Student: The target is Enhancer of rudimentary homolog, from Parachela.

Target sequence: MAHTILLLQTTANPASRTYCDYETEDECLEGICRIFELNLRKSMPGEGSITYDIRDLYDFIDRLEDISIMVSQEPKGSPLYLPRGKQFIKEAIYELLLRVRNKQ

Starting nanobody, numbered sequentially: EVKLVESGGGLVQPGGSLRLSCAASGSVGIINNMGWYRQTPGKQRDLVADITILGDTNYGDSVKGRFTISRDNTKNTVYLQMNSLKPEDTAVYYCYGAFLDGSRYWGQGTQVTVSS

Modelled complex:
């Protein structure tokens, strides 16, 4: 269980900067997936189901002006956070979806 | 080869309930969205409900509060609990699945008829 901070800038406008914190890395990665899905719903005509493949998700992440997650590491009295960029996030999301596929 | 198989349709009186099931077989892929559409003769298929692999749901306006979608990822199965059924819910209900590799599948459909 690793407290995780999402740092996000969706467009070149600095006003689009935001952050969220999550109790775990998985919750953060799920949050990113939900941001993507909301974005996809806005871009879809009508009221049909959203559909996407993994490339659509990766392209969304690549189009963001900036995204990183800060993952809590060693608990030596003070929290240490390691930054993770776009490539790490993409791979971690795929692995998350594989894990979730195998749960009820 | 992936197949979506619906079950649970039938005839029911107004105010009654039905539970639809749809199981995906023939694949070990990731199904990122599953759900139900319905169609009456001469009209387009309309979204009834869908649910993502992460458990987020979406409903058509006419069924909110009456229908509940759920999903068992380990069985690749989606369920639709339909309560407080109305004659207007009479339609063929189609299961739908969207896979993370880009493939899309539809079931054959199951008839739901709400009539006195």

Tutor: The structures and binding effects here are model predictions, so experiments might show something different.

Student: With T52→D/L54→A, is the binder predicted to become less sticky toward the target?

Tutor: Yes, much less sticky. In CDR2, the binder's L54 lies against target E30, C33 and V100, while its T52 grazes target E37. The mutant cannot be placed reliably. Alanine probably leaves a gap, and aspartate may repel E37, but their effects cannot be separated.

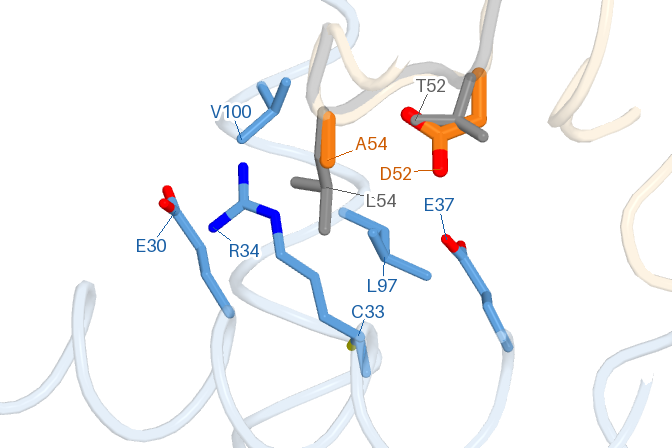
T52→D/L54→A on the earlier pose near target E30, C33, E37 and V100, with old side chains gray, new ones orange and target residues blue. Here and below, any dashes link polar atoms that lie close in one sampled model; some don't hold up in repeat predictions, and the text doesn't count them.

Student: Does T52→R/R104→K affect how the binder binds?

Tutor: It seems to: predicted binding improves. The binder's R52 forms a salt bridge with target E37, which threonine only brushed. That plausibly outweighs the costs: R52 nears the positive target R41, binder D50 loses its bridge to R41, and K104 in CDR3 drops arginine's hydrogen bond to target T51. Both edits enter the running best.

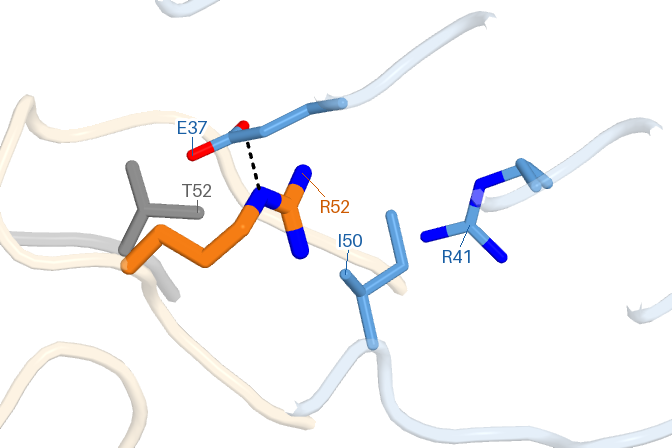
T52→R with target E37, R41 and I50.

Student: Would you expect Y96→H/G102→A to loosen the binder's hold?

Tutor: Yes, the modelled hold loosens greatly. In CDR3, the binder's Y96 rests on target T51, whereas the smaller histidine finds no lasting partner. A102 presses closer to target D53 than glycine does, but binder Y37 loses its hydrogen bond to the backbone of target S49. Either edit could be responsible.

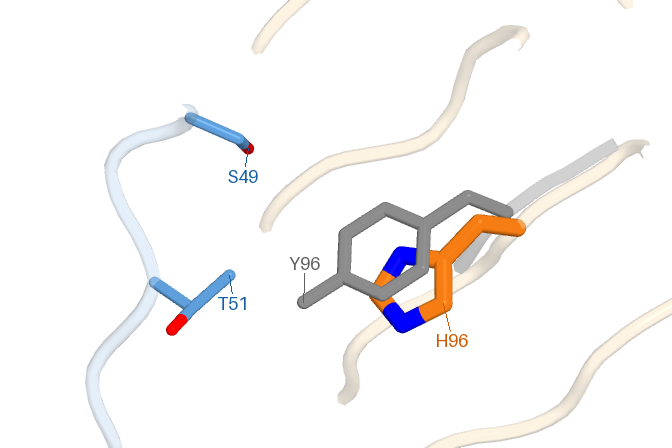
Y96→H with target S49 and T51.

Student: What is the predicted verdict on N33→L/D101→N: tighter, looser or the same?

Tutor: Tighter. Binder position 33, in CDR1, trades a hydrogen bond to the backbone of target I50 for leucine's contact with target S49. Binder R52 now bonds to that backbone and settles against target E37, although binder N32 loses its hydrogen bond to target Y52. N101 only skims target D53 and R55, but removing a negative charge near D53 may help. The pair joins the running best.

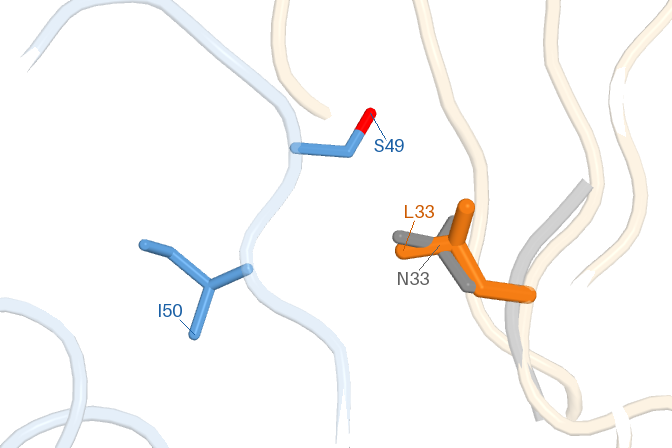
N33→L with target S49 and I50.

Student: Is the N32→V/R52→N mutant predicted to bind worse?

Tutor: Yes, far worse, and in a different pose. The binder's N32 normally touches target Y52, but valine meets target I35 and L38 instead. Its N52 hydrogen-bonds to target N39, and the bridge to E37 is gone. Losing that charge pair may help dislodge the binder.

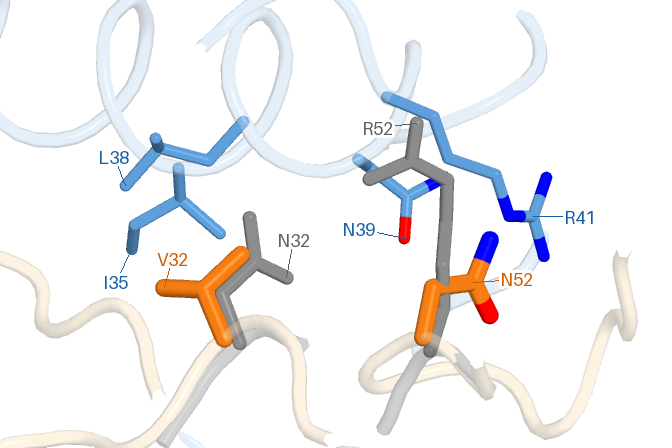
N32→V/R52→N near target I35, L38, N39 and R41, with the old binder laid onto the new pose.

Student: Do the predictions show binding impaired by N32→S/L100→Y?

Tutor: Yes, severely. The binder's S32 no longer holds contact with target Y52. In CDR3, Y100 keeps leucine's backbone hydrogen bond to target I54 and adds a bond to Y52, but loses touch with target Y94. Serine may be too short, or tyrosine too bulky for this hydrophobic patch.

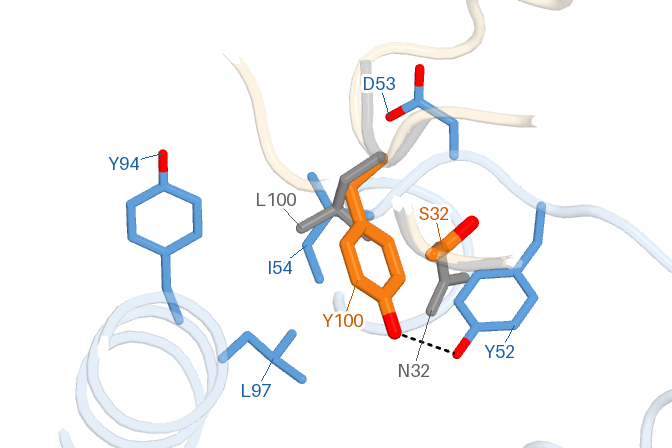
N32→S/L100→Y with target Y52, I54, Y94 and L97.

Student: Does R52→Y/Y96→D make the modelled binder less sticky?

Tutor: Yes, much less. The binder docks differently, with its Y52 against target K42 rather than E37, and its D96 lacking the old tyrosine's contact with target T51. Removing both a salt bridge and an aromatic contact probably undermines the earlier pose.

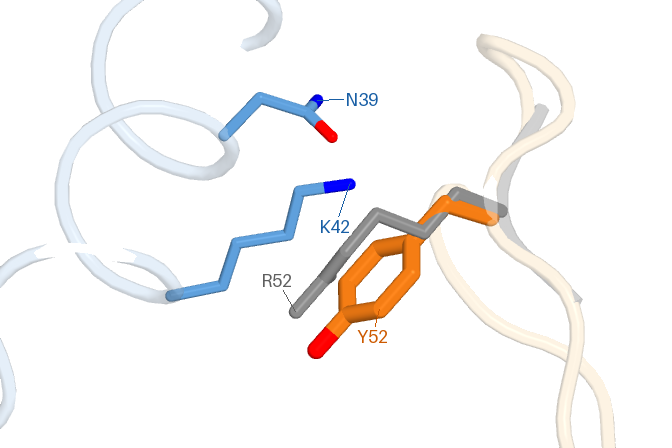
R52→Y near target N39 and K42, with the old binder laid onto the new pose.

Student: Tell me whether R52→I/D56→T affects binding.

Tutor: It seems to: predicted binding weakens sharply. In the running best, binder R52 pairs with target E37, and binder D56 with target R34. Neutral side chains cannot make those salt bridges. The pose shifts, leaving the binder's I52 against target L38, N39 and K42, and its T56 just grazing N39.

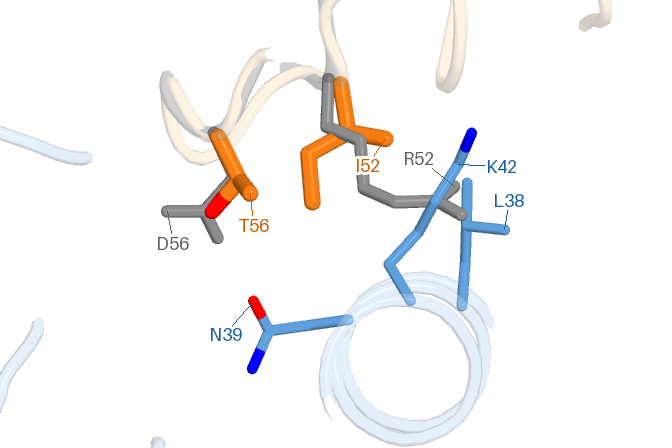
R52→I/D56→T near target L38, N39 and K42, with the old binder laid onto the new pose.

Student: Should we expect G29→P/D56→S to loosen the hold?

Tutor: Yes, considerably, and no dependable pose emerges. Serine lacks the charge that binder D56 offers target R34. The binder's G29 only brushes target R101, but proline restricts the backbone and could distort CDR1.

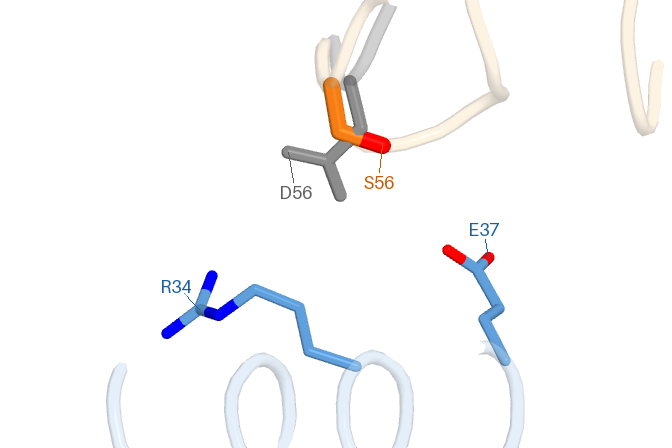
D56→S with target R34 and E37.

Student: And V28→A/G102→D: is the prediction tighter, looser or unchanged?

Tutor: Much looser. The binder's A28 loses valine's faint contact with target R101. Its D102 forms a salt bridge with target R34, but in a different pose. In the earlier pose, aspartate would sit near target D53, so repulsion is a possible cause.

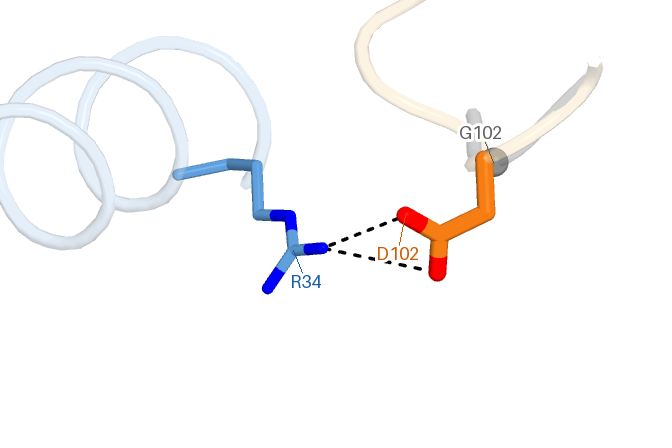
G102→D near target R34, with the old binder laid onto the new pose.

Student: Is D56→Y/K104→Y expected to bind worse?

Tutor: Yes, far worse, with no trustworthy placement. In the running best, binder D56 bridges to target R34, and binder K104 now hydrogen-bonds to target T51. Bulky, uncharged rings are probably poor substitutes at these polar contacts.

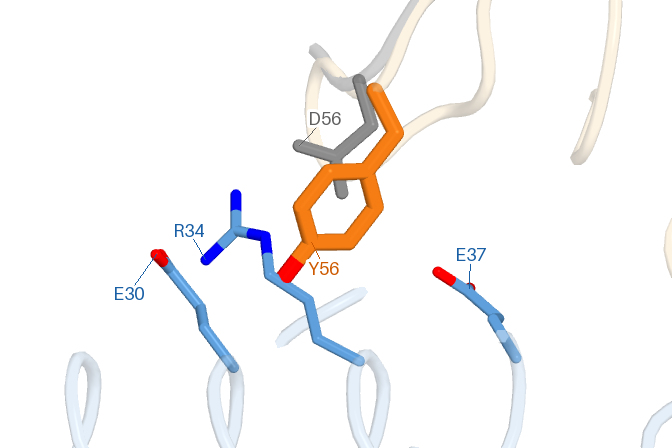
D56→Y on the earlier pose near target E30, R34 and E37.

Student: Is computed binding impaired by G29→R/K104→N?

Tutor: Yes, heavily, and the pose is uncertain. Arginine at binder position 29 would bring a positive charge toward target R101, where glycine brings no side chain. Asparagine at binder position 104 may be too short to reach target T51 as lysine does.

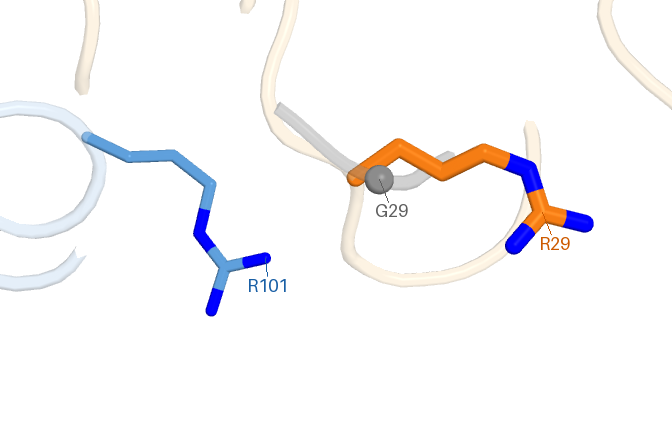
G29→R on the earlier pose near target R101.

Student: With N32→V/K104→T, does the binder become less sticky in the predictions?

Tutor: Yes, much less. Again the binder moves, its V32 meeting target I35 and L38 in place of Y52. Its T104 grazes target P45, and the bond to T51 is gone. Both mutants with V32 so far shift similarly, which casts suspicion on valine without isolating it.

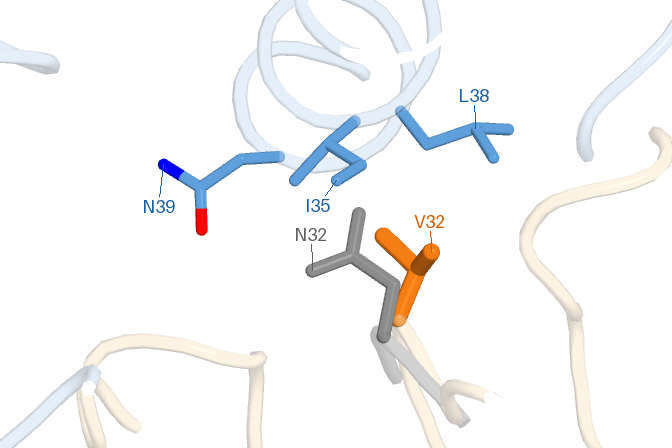
N32→V near target I35, L38 and N39, with the old binder laid onto the new pose.

Student: Does I30→Q/N101→L have any effect on binding?

Tutor: It appears to: predicted binding drops steeply, and no pose is convincing. The binder's I30 nestles against target Y94, L97 and L98, a hydrophobic patch that likely suits polar glutamine poorly. Leucine at binder position 101 makes the opposite swap, putting a greasy side chain near the charged target D53 and R55.

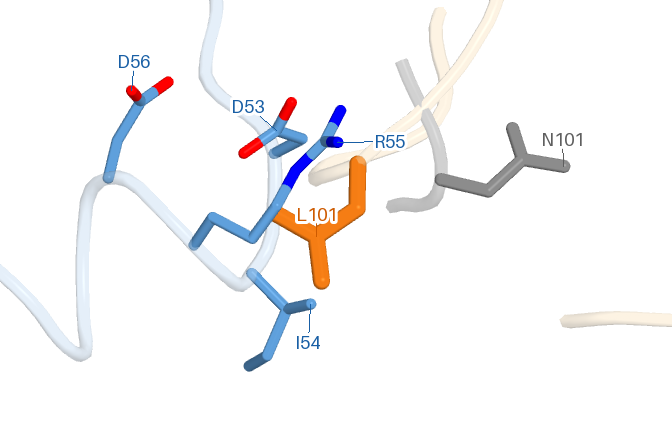
N101→L on the earlier pose near target D53, I54 and R55.

Student: Would you expect D56→K/G102→L to loosen the grip?

Tutor: Yes, the predicted grip is far looser, with no reliable pose. Lysine reverses the binder's charge facing target R34, presumably turning attraction into repulsion. Leucine adds bulk where binder G102 just skims target D53, and may crowd the loop.

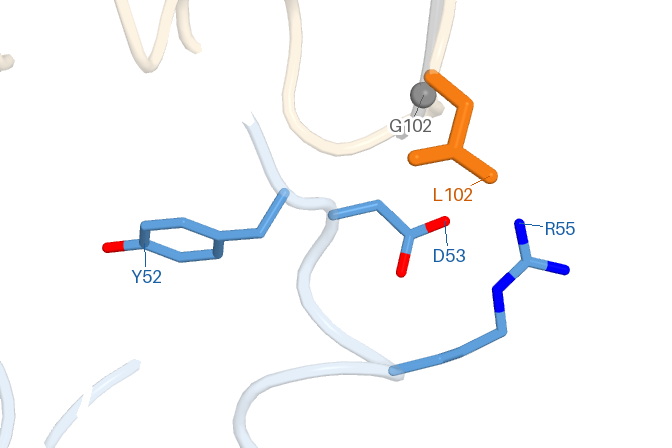
G102→L on the earlier pose near target Y52, D53 and R55.

Student: Give a predicted verdict on N32→V/D56→S.

Tutor: Much looser, and the binder's position is unresolved. The edits replace the binder's N32, which leans on target Y52, and its D56, which bridges to target R34. Each has appeared in another weakened mutant, but never alone, so the blame cannot be divided.

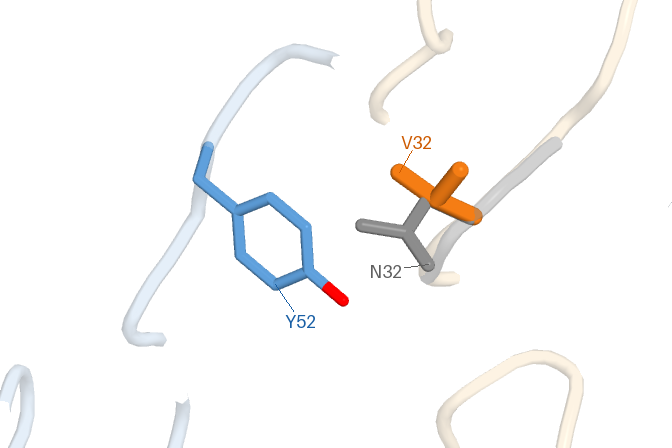
N32→V on the earlier pose near target Y52.

Student: Is the N32→I/L54→V mutant going to bind worse in the model?

Tutor: Yes, far worse, without a credible pose. The binder's L54 spans target E30, C33, L97 and V100, and valine, like alanine earlier, may be too short for that space. Isoleucine puts a branched, nonpolar side chain where binder N32 meets target Y52, and may also fit badly.

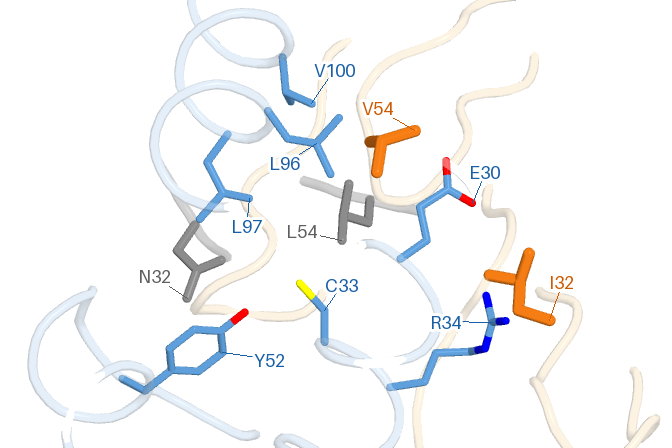
N32→I/L54→V with target E30, C33, Y52, L97 and V100.

Student: Is predicted binding impaired by R52→K/I53→L?

Tutor: Yes, though less drastically. The binder's K52 keeps the bridge to target E37 but lacks arginine's hydrogen bond to the backbone of target I50. Its L53 keeps isoleucine's contacts with target V100 and R101 and adds L97. Meanwhile, binder Y37 loses its hydrogen bonds to target S49, and binder N32 leaves target Y52. Keeping the charge apparently does not suffice to preserve this network, although leucine may be what disturbs it.

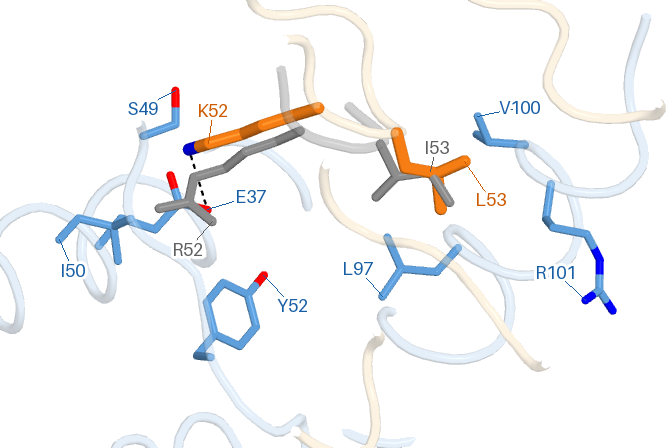
R52→K/I53→L with target E37, S49, I50, L97, V100 and R101.

Student: Does I30→D/L100→R leave the binder less sticky, by prediction?

Tutor: Yes, much less, and it cannot be positioned with confidence. The binder's I30 and L100 together cover target I54, Y94, L97 and L98. Burying charged side chains against that hydrophobic surface is probably costly.

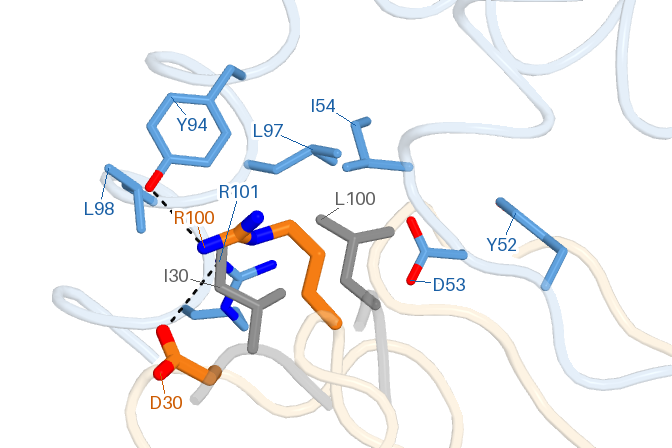
I30→D/L100→R with target I54, Y94, L97 and L98.

Student: Which design comes out best overall?

Tutor: The one carrying N33→L/T52→R/D101→N/R104→K. It is predicted to bind far better than the starting nanobody, and its interface is modelled with confidence.

Its sequence: EVKLVESGGGLVQPGGSLRLSCAASGSVGIINLMGWYRQTPGKQRDLVADIRILGDTNYGDSVKGRFTISRDNTKNTVYLQMNSLKPEDTAVYYCYGAFLNGSKYWGQGTQVTVSS

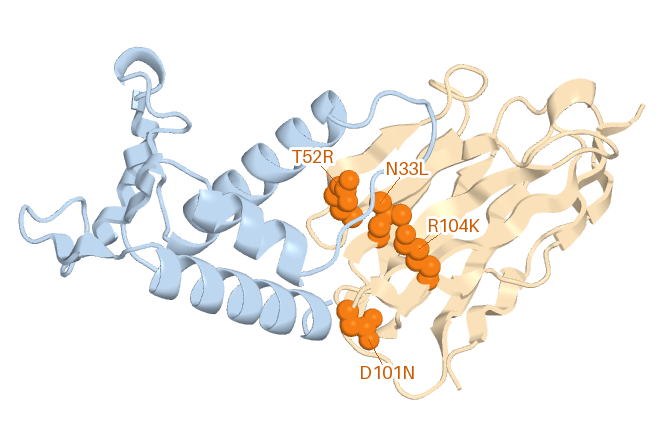
The whole final complex, with the target pale blue, the binder pale orange and side chains that differ from the start as orange spheres.

Student: So what does this target want from a binder?

Tutor: Every mutant pairs edits, so the rules for single positions are inferences. The predictions favor hydrophobic side chains on the target's helices: binder I30 and L100 over target I54, Y94, L97 and L98, and binder I53 and L54 around target V100, with L54 reaching C33. Beside them, they favor complementary charges, with binder R52 facing target E37 and binder D56 facing target R34.

Along the target loop from S49 to Y52, they favor hydrogen bonds from the binder's Y37, D50, R52 and K104, supported by close contact from its N32, L33 and Y96. The binder's framework also contributes, with N73 and T74 meeting the target's C-terminal end.

The predictions argue against polar or charged replacements at binder position 30, a charge at 100, and smaller side chains at 54 or 96. They also disfavor removing the charges at 52 and 56, or replacing N32 or the glycines at 29 and 102.